Designing a minibinder against an HK97 gp10 family phage protein

The target is an HK97 gp10 family phage protein from Hyphomicrobiales.

Target sequence: MANDGLDDLMKAFDRVKKAPRDAVLKALATSAESIASTQRALAPEDTGALKDSITVTLPGQSTPPYSQPGGNRVAGDNEVIITVGDTDTRYPHLVEYGTSKTDAQPFFWPGFRLQRKRAQQRIDRAGRKALRDAWDGKSSE

Starting binder sequence: MDAEEALEEAEEEFEEAAEESDEPPVFEIVLALDDDGVPFTIARLYAANGGKPEVYTFRWSPDPVPVEDVEVVVEEEEEEE

In silico complex, binder last:
């Protein structure tokens, strides 16, 4: 493994650019889990399978098979995805929007709405802390 | 228009898209960072109109990042070197 002064300098640049991203990405994941938790609390419980199908997919991981809008999607390096649906739960959109024979029982969008401001504040706080820590020469969190 | 009003308008647009869709739409939420490290959120709705899938996307960012902190981190200026 070759190691020289240019390599060390490039690693230092990467650390400065990457530190705010890692801290904010952790905040995105925490916020996504808070949203998903609220969605699960709002989901109708009579089957139990629906709330279990609400999934937060972390960077580099794949969404569940049959999740909406289409399963087995790999989350990018900088994204966190909230989906609903899996092999055991194929029709969550019919619960959210209802059918001609059943009334809507929304859970996905209301769960997001209830948490979005708190999620935004958490993300903003993590970003400011990470930039301050990188400026001071501390490792980001 | 502020961020809360924009979100309310997007919710109304998603409601209208869902009502117009031939089938109940499917959906997802993505929380992400752009190339500059700025967080944003995407809400997507996948509707069916006239036999074609149509994707409705609403994207918004949180409040602006303080300029002084961003300049220190973002740029490869003389101050960084």
């Amino acid at each position: 493994m070759a190691n020289d002064g240019l390599d060390d300098l490039m690693k230092a640049f990467d650390r400065v650019k990457k530190a705010p991203r890692d801290a904010v990405l952790k905040a995105l994941a925490t916020s996504a889990e808070s949203i998903a938790s609220t969605q699960r609390a709002l989901a109708p419980e009579d089957t139990g399978a629906l709330k279990d199908s609400i999934t937060v997919t972390l960077p580099g991981q794949s969404t569940p098979p049959y999740s909406q809008p289409g399963g087995n999607r790999v989350a990018g390096d900088n994204e966190v995805i909230i989906t609903v649906g899996d092999t055991d739960t194929r029709y969550p959109h019919l619960v959210e929007y209802g059918t001609s024979k059943t009334d809507a029982q929304p859970f996905f969008w209301p769960g997001f709405r209830l948490q979005r401001k708190r999620a935004q504040q958490r993300i903003d706080r993590a970003g400011r802390k990470a930039l301050r820590d990188a400026w001071d020469g501390k490792s980001s969190e | 228009m502020d961020a809360e009003e924009a979100l309310e308008e997007a919710e109304e647009e998603f409601e209208e898209a869902a009502e117009e869709s031939d089938e109940p739409p499917v959906f997802e939420i993505v929380l992400a960072l752009d190339d500059d490290g700025v967080p944003f959120t995407i809400a997507r709705l996948y509707a069916a109109n006239g036999g074609k899938p149509e994707v409705y996307t609403f994207r918004w960012s949180p409040d602006p990042v303080p300029v002084e902190d961003v300049e220190v981190v973002v740029e490869e200026e003389e101050e960084e070197e």

All structures and binding effects described here are computed predictions, not laboratory measurements.

1. The predicted affinity of the F14Q variant, set against the starting design, comes out far behind. In the binder's first helix, Phe14 rests on target Trp109. Glutamine instead hydrogen-bonds to the backbone of target Arg90 and Tyr91, and the binder shifts position. The new polar bonds apparently cannot replace the aromatic packing, and the start remains the working design.

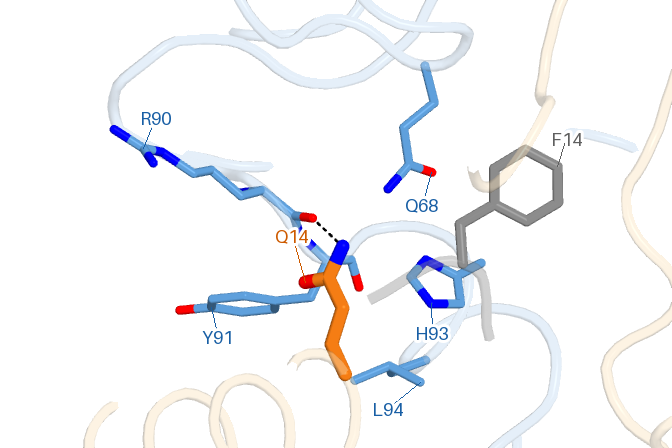
F14Q near target Arg90, Tyr91 and His93, with the old binder laid onto the new pose, the old side chain gray, the new orange and target residues blue. The close-ups each come from a single predicted structure, whose polar contacts are dashed; some don't hold up in repeat predictions, and the text doesn't count them.

2. The binder carrying W60Y+V73A is predicted to underperform the working design by a wide margin. Binder Trp60, in the third strand, lies against target Phe112, while binder Val73, in a loop, makes no lasting contact. The variant cannot be placed reliably on the target, so a need for the larger ring is only a conjecture.

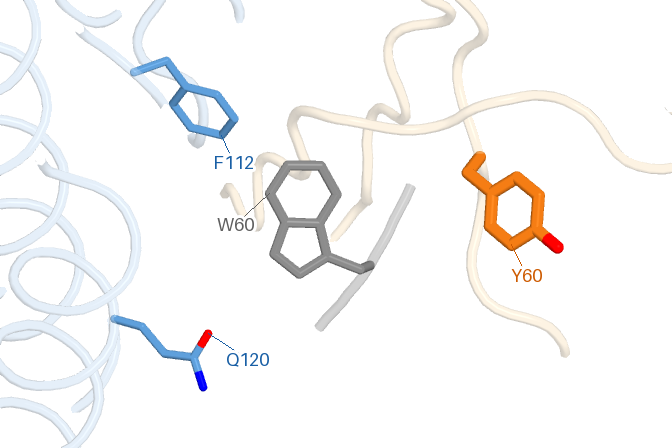
W60Y laid onto the earlier pose, with target Phe112 and Gln120.

3. Benchmarked against the working design, the E28Q variant ranks higher for predicted binding. Glu28, in the binder's first strand, forms a salt bridge with target Arg73. Glutamine gives this up, hydrogen-bonds to target Gln68 and the Ser67 backbone, and lies against target Ile81 and Thr83. A neutral amide may settle more easily than a charge on this partly nonpolar surface. E28Q is kept.

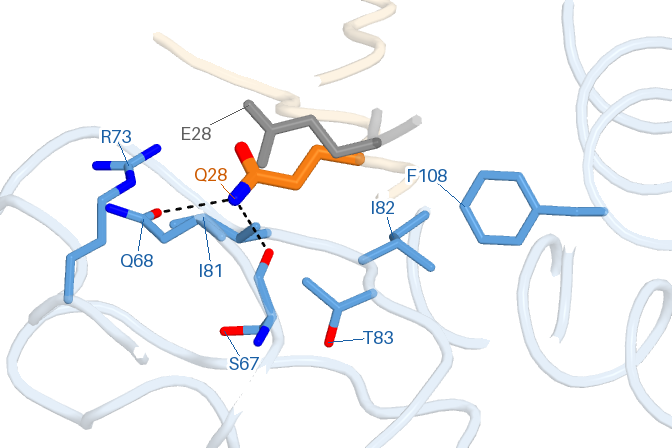
E28Q with target Ser67, Gln68, Arg73, Ile81 and Thr83.

4. The P25H+A48Y variant's modelled engagement with the target intensifies. In the binder's first strand, His25 touches target His93 as proline did. In its second, Tyr48 hydrogen-bonds to the backbone of target Gln68, where alanine had no stable partner. New hydrogen bonds also join the backbones of binder Phe27 and target Val84, and link the binder's Ser21 backbone to target His93. Either substitution could be responsible, and both are carried forward.

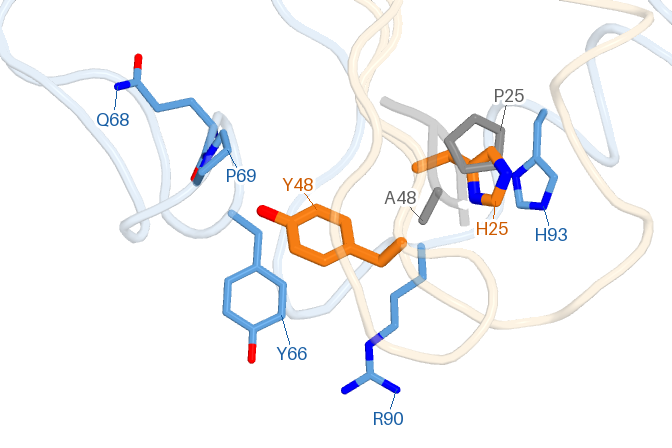
P25H+A48Y with target Gln68, Arg90 and His93.

5. After Q28A+V73I, the binder is expected to bind much more loosely than the working design. Alanine only grazes target Ile81 and Thr83, which glutamine covered, and the neighbouring backbone bond to target Val84 disappears. Binder position 73 stays out of the interface, so the shortened side chain at 28 is the likelier cause.

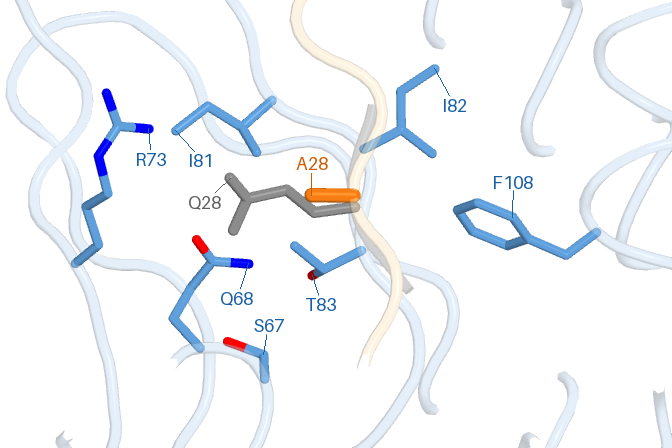
Q28A with target Gln68, Ile81 and Thr83.

6. The computed affinity of E4L+E77D falls far behind that of the working design. In the binder's first helix, Glu4 brushes target Arg116, whereas leucine leans on target Arg113. Binder loop position 77 has no regular partner in either form. Removing an acid beside these arginines plausibly weakens electrostatic attraction, though the substitutions are not tested separately.

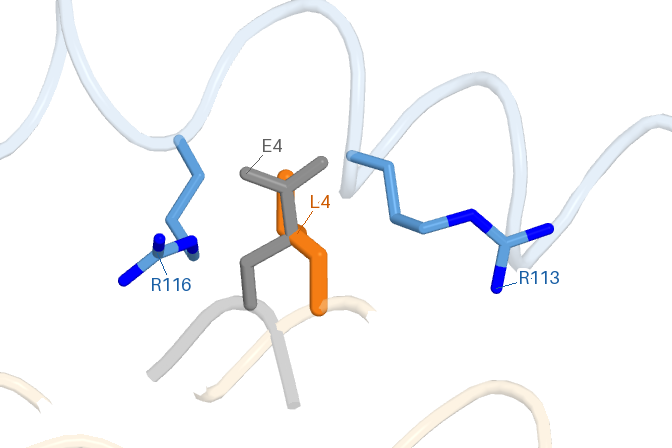
E4L with target Arg113 and Arg116.

7. Carrying H25F+V73L, the binder underperforms the working design in predicted binding. Binder Phe25 keeps the contact with target His93 and adds target Tyr97, while binder Leu73 remains unengaged. However, the binder's Glu11 and Glu15 lose their contacts with target Trp109 and Tyr97, respectively. The larger ring may gain its contact at the helix's expense.

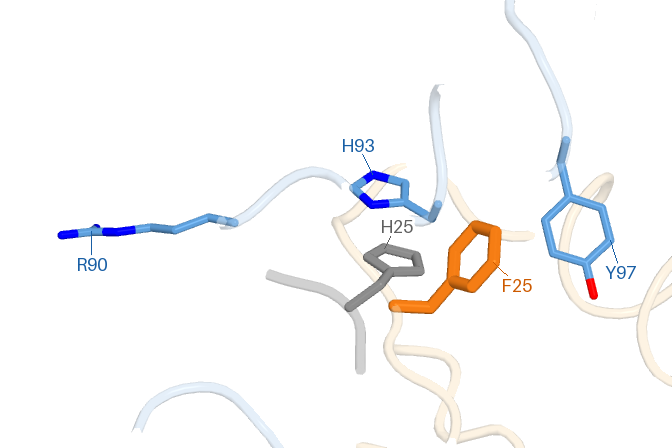
H25F with target Arg90, His93 and Tyr97.

8. Compared with the working design, F27P ranks far lower for modelled binding. Phe27, in the binder's first strand, nestles among target Val84, Pro92, His93, Glu96, Tyr97, Phe108 and Trp109. Proline reaches only Val84, Phe108 and Trp109 of that pocket. It also lacks an amide hydrogen, and the backbone bond to target Val84 is lost. Both losses probably matter.

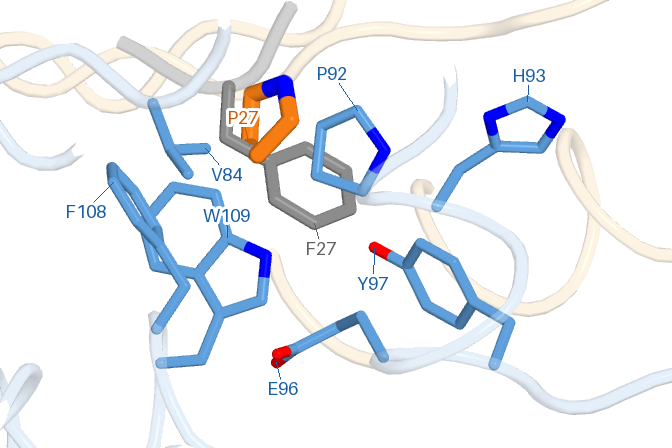
F27P with target Val84, His93, Tyr97, Phe108 and Trp109.

9. The R44T+Y48K variant's predicted engagement fades sharply relative to the working design. Threonine in the binder's second strand removes a positive charge near target Arg73 but only skims target Trp109. Lysine loses the tyrosine's hydrogen bond to the target's Gln68 backbone and finds no replacement. Any relief from repulsion seems to be outweighed.

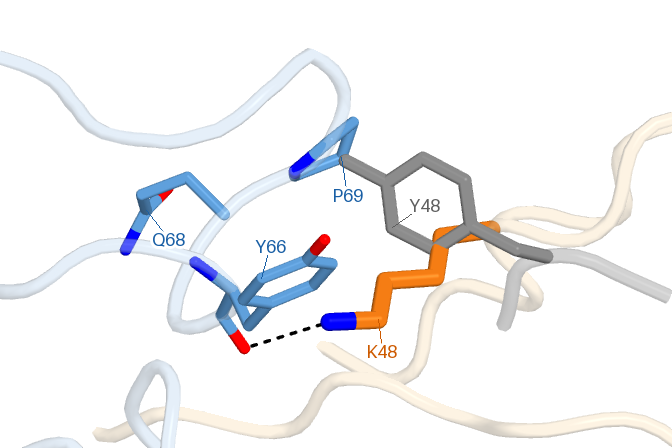
Y48K with target Tyr66, Gln68 and Pro69.

10. After F27P+E76D, the binder is predicted to bind more loosely than the working design. Proline again forfeits the bond to target Val84 and much of the surrounding pocket. Binder loop position 76 has no persistent contact before or after, so the contacts do not explain why the setback is milder than with F27P alone.

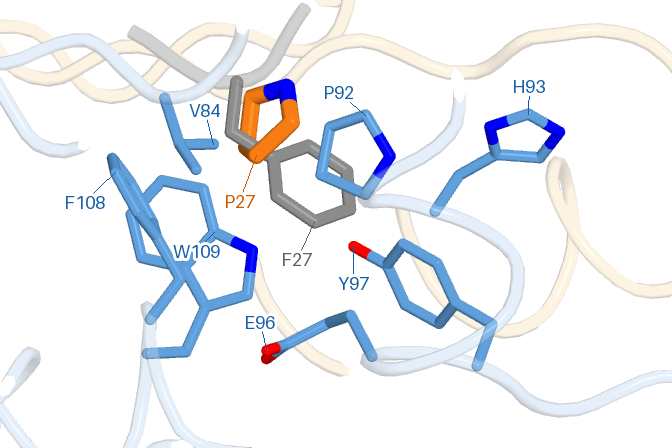
F27P with target Val84, Pro92, His93 and Phe108.

11. The modelled affinity of D63G, set against the working design, comes out behind. Asp63, in a binder loop, forms a salt bridge with target Arg116, and glycine leaves no contact there. The lost charge pair may account for the decline, perhaps along with a more flexible loop.

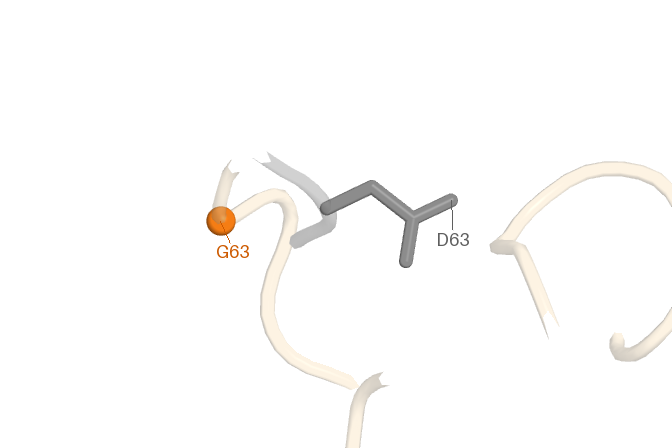
D63G, with the old binder laid onto the new pose and no target residue close enough to draw.

12. The binder bearing F27P+Q28E is computed to underperform the working design. Glutamate restores the salt bridge to target Arg73 and hydrogen-bonds to target Gln68, but proline again lacks the bond to target Val84 and much of the ring's packing. The decline is smaller than with F27P alone, so glutamate's earlier disadvantage may depend on its neighbours.

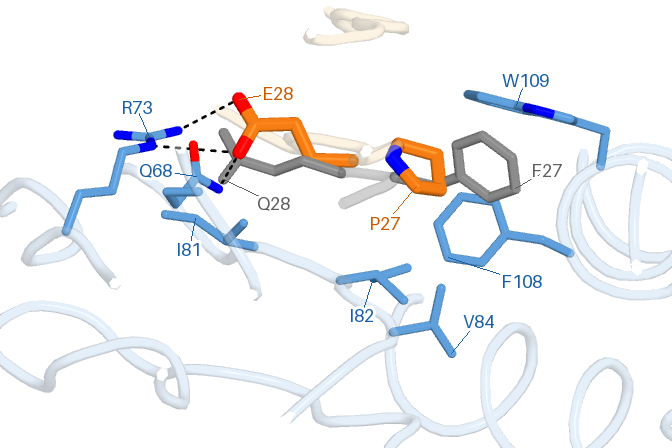
F27P+Q28E with target Gln68, Arg73, Val84 and Phe108.

13. Benchmarked against the working design, F27Q ranks lower for predicted binding. Glutamine retains only target Phe108 and Trp109 from the pocket. Although it has the amide hydrogen that proline lacks, the backbone bond to target Val84 still disappears, suggesting that the ring helps hold the strand in place.

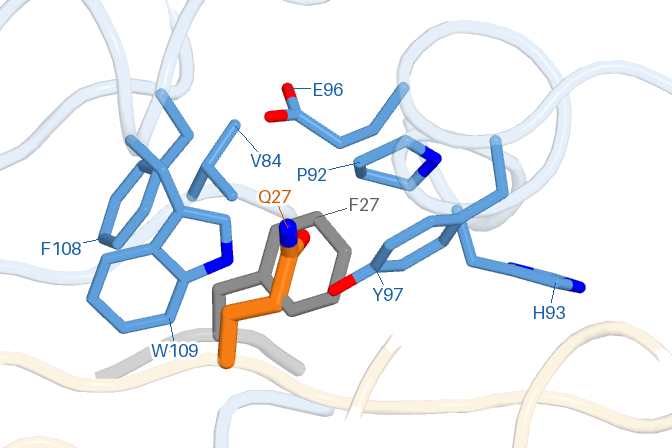
F27Q with target Val84, His93, Phe108 and Trp109.

14. With A32P+Y48A, modelled engagement drops far below that of the working design. Binder Ala32, in the first strand, touches target Glu79, and binder Tyr48 bonds to the target's Gln68 backbone. No dependable arrangement emerges for the variant. Proline may disturb the strand pairing, and alanine cannot supply tyrosine's bond, but their effects cannot be separated.

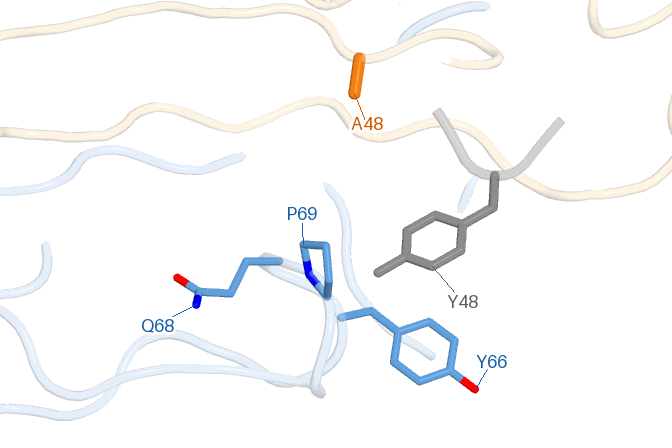
Y48A laid onto the earlier pose, with target Tyr66, Gln68 and Pro69.

15. After L7I+V26I, the binder is expected to bind tighter than the working design. In the binder's first helix, Leu7 meets target Phe112 and Arg113, whereas isoleucine meets target Trp109, Phe112 and Arg116. In its first strand, Ile26 extends valine's contact with target Ser67 to target Gly85 and Asp86. A closer fit at either site could explain the gain, despite some packing lost by binder Phe27. Both substitutions are kept.

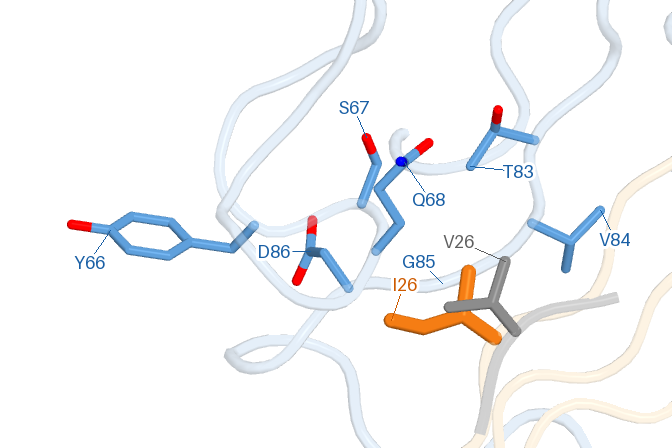
V26I with target Ser67, Gly85 and Asp86.

16. The predicted affinity of E15M+F27Y comes out ahead of the updated working design. In the binder's helix, Met15 lies on target Tyr97 as glutamate did, offering the ring a less polar partner. Binder Tyr27 keeps the backbone bond to target Val84 and the contacts with target Pro92, His93 and Phe108. It leaves target Tyr97, while binder Phe14 gains both that residue and target Phe108. The benefit may lie in this shared repacking, and both substitutions are retained.

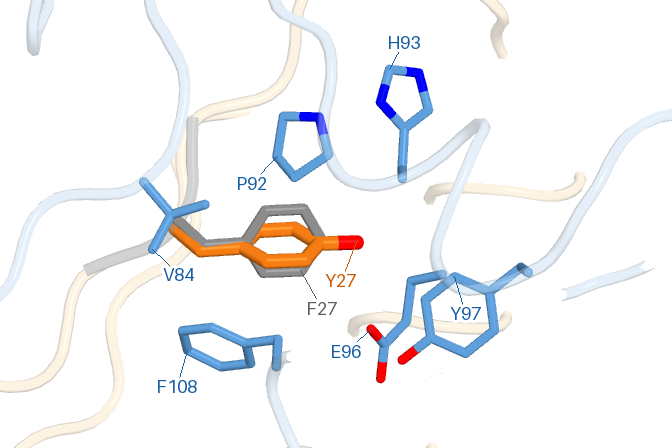
F27Y with target Val84, Pro92, His93, Tyr97 and Phe108.

17. Carrying A3E+I26A, the binder is predicted to fall far short of the working design. Binder Ala3, in the first helix, only just reaches target Arg116, and glutamate forms no lasting contact there. Binder Ala26 keeps target Ser67 but gives up target Gly85, Asp86 and Thr87. Uncovering this loop is the more evident explanation, though A3E may contribute.

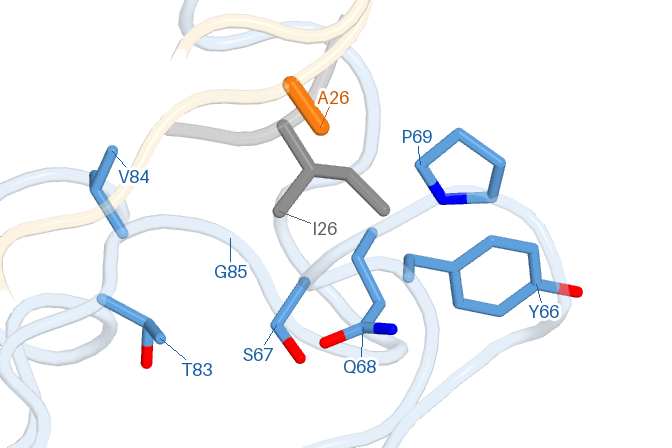
I26A with target Ser67, Gln68 and Gly85.

The best design by prediction is variant 16, which carries L7I+E15M+P25H+V26I+F27Y+E28Q+A48Y. It ranks far above the start, and its interface is modelled with confidence.

Final sequence: MDAEEAIEEAEEEFMEAAEESDEPHIYQIVLALDDDGVPFTIARLYAYNGGKPEVYTFRWSPDPVPVEDVEVVVEEEEEEE

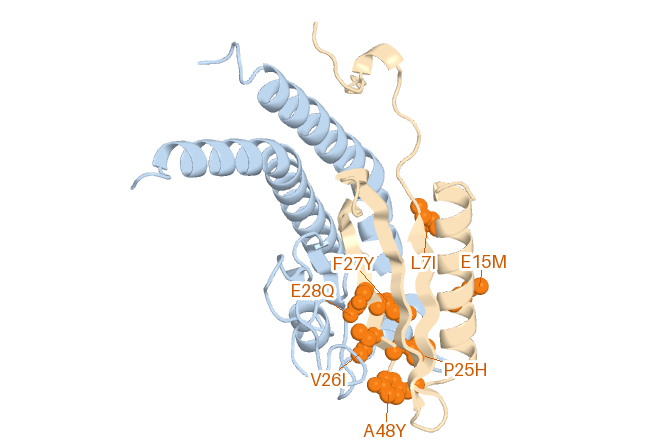
The final complex, with the target pale blue, the binder pale orange and side chains that differ from the start as orange spheres.

Against this target, the predictions favor a binder strand whose residues 27, 29, 31 and 33 pair with the backbone of target Val84, Ile82, Val80 and Asn78. Along that strand they favor an aromatic ring at 27 and glutamine at 28, with isoleucine at 26 and histidine at 25 supported only by paired substitutions. On the binder's helix they favor phenylalanine at 14 against target Tyr97, Phe108 and Trp109. Less certainly, they favor nonpolar side chains at binder positions 7 and 15, tyrosine at 48 and tryptophan at 60.

Acidic binder residues near target Arg113 and Arg116, as at positions 4, 11 and 63, appear worth keeping, although an added acid need not find a partner. The predictions disfavor proline in the pairing strand, glutamine in place of the rings at binder positions 14 and 27, and variants that trim positions 26, 28 or 48 to alanine.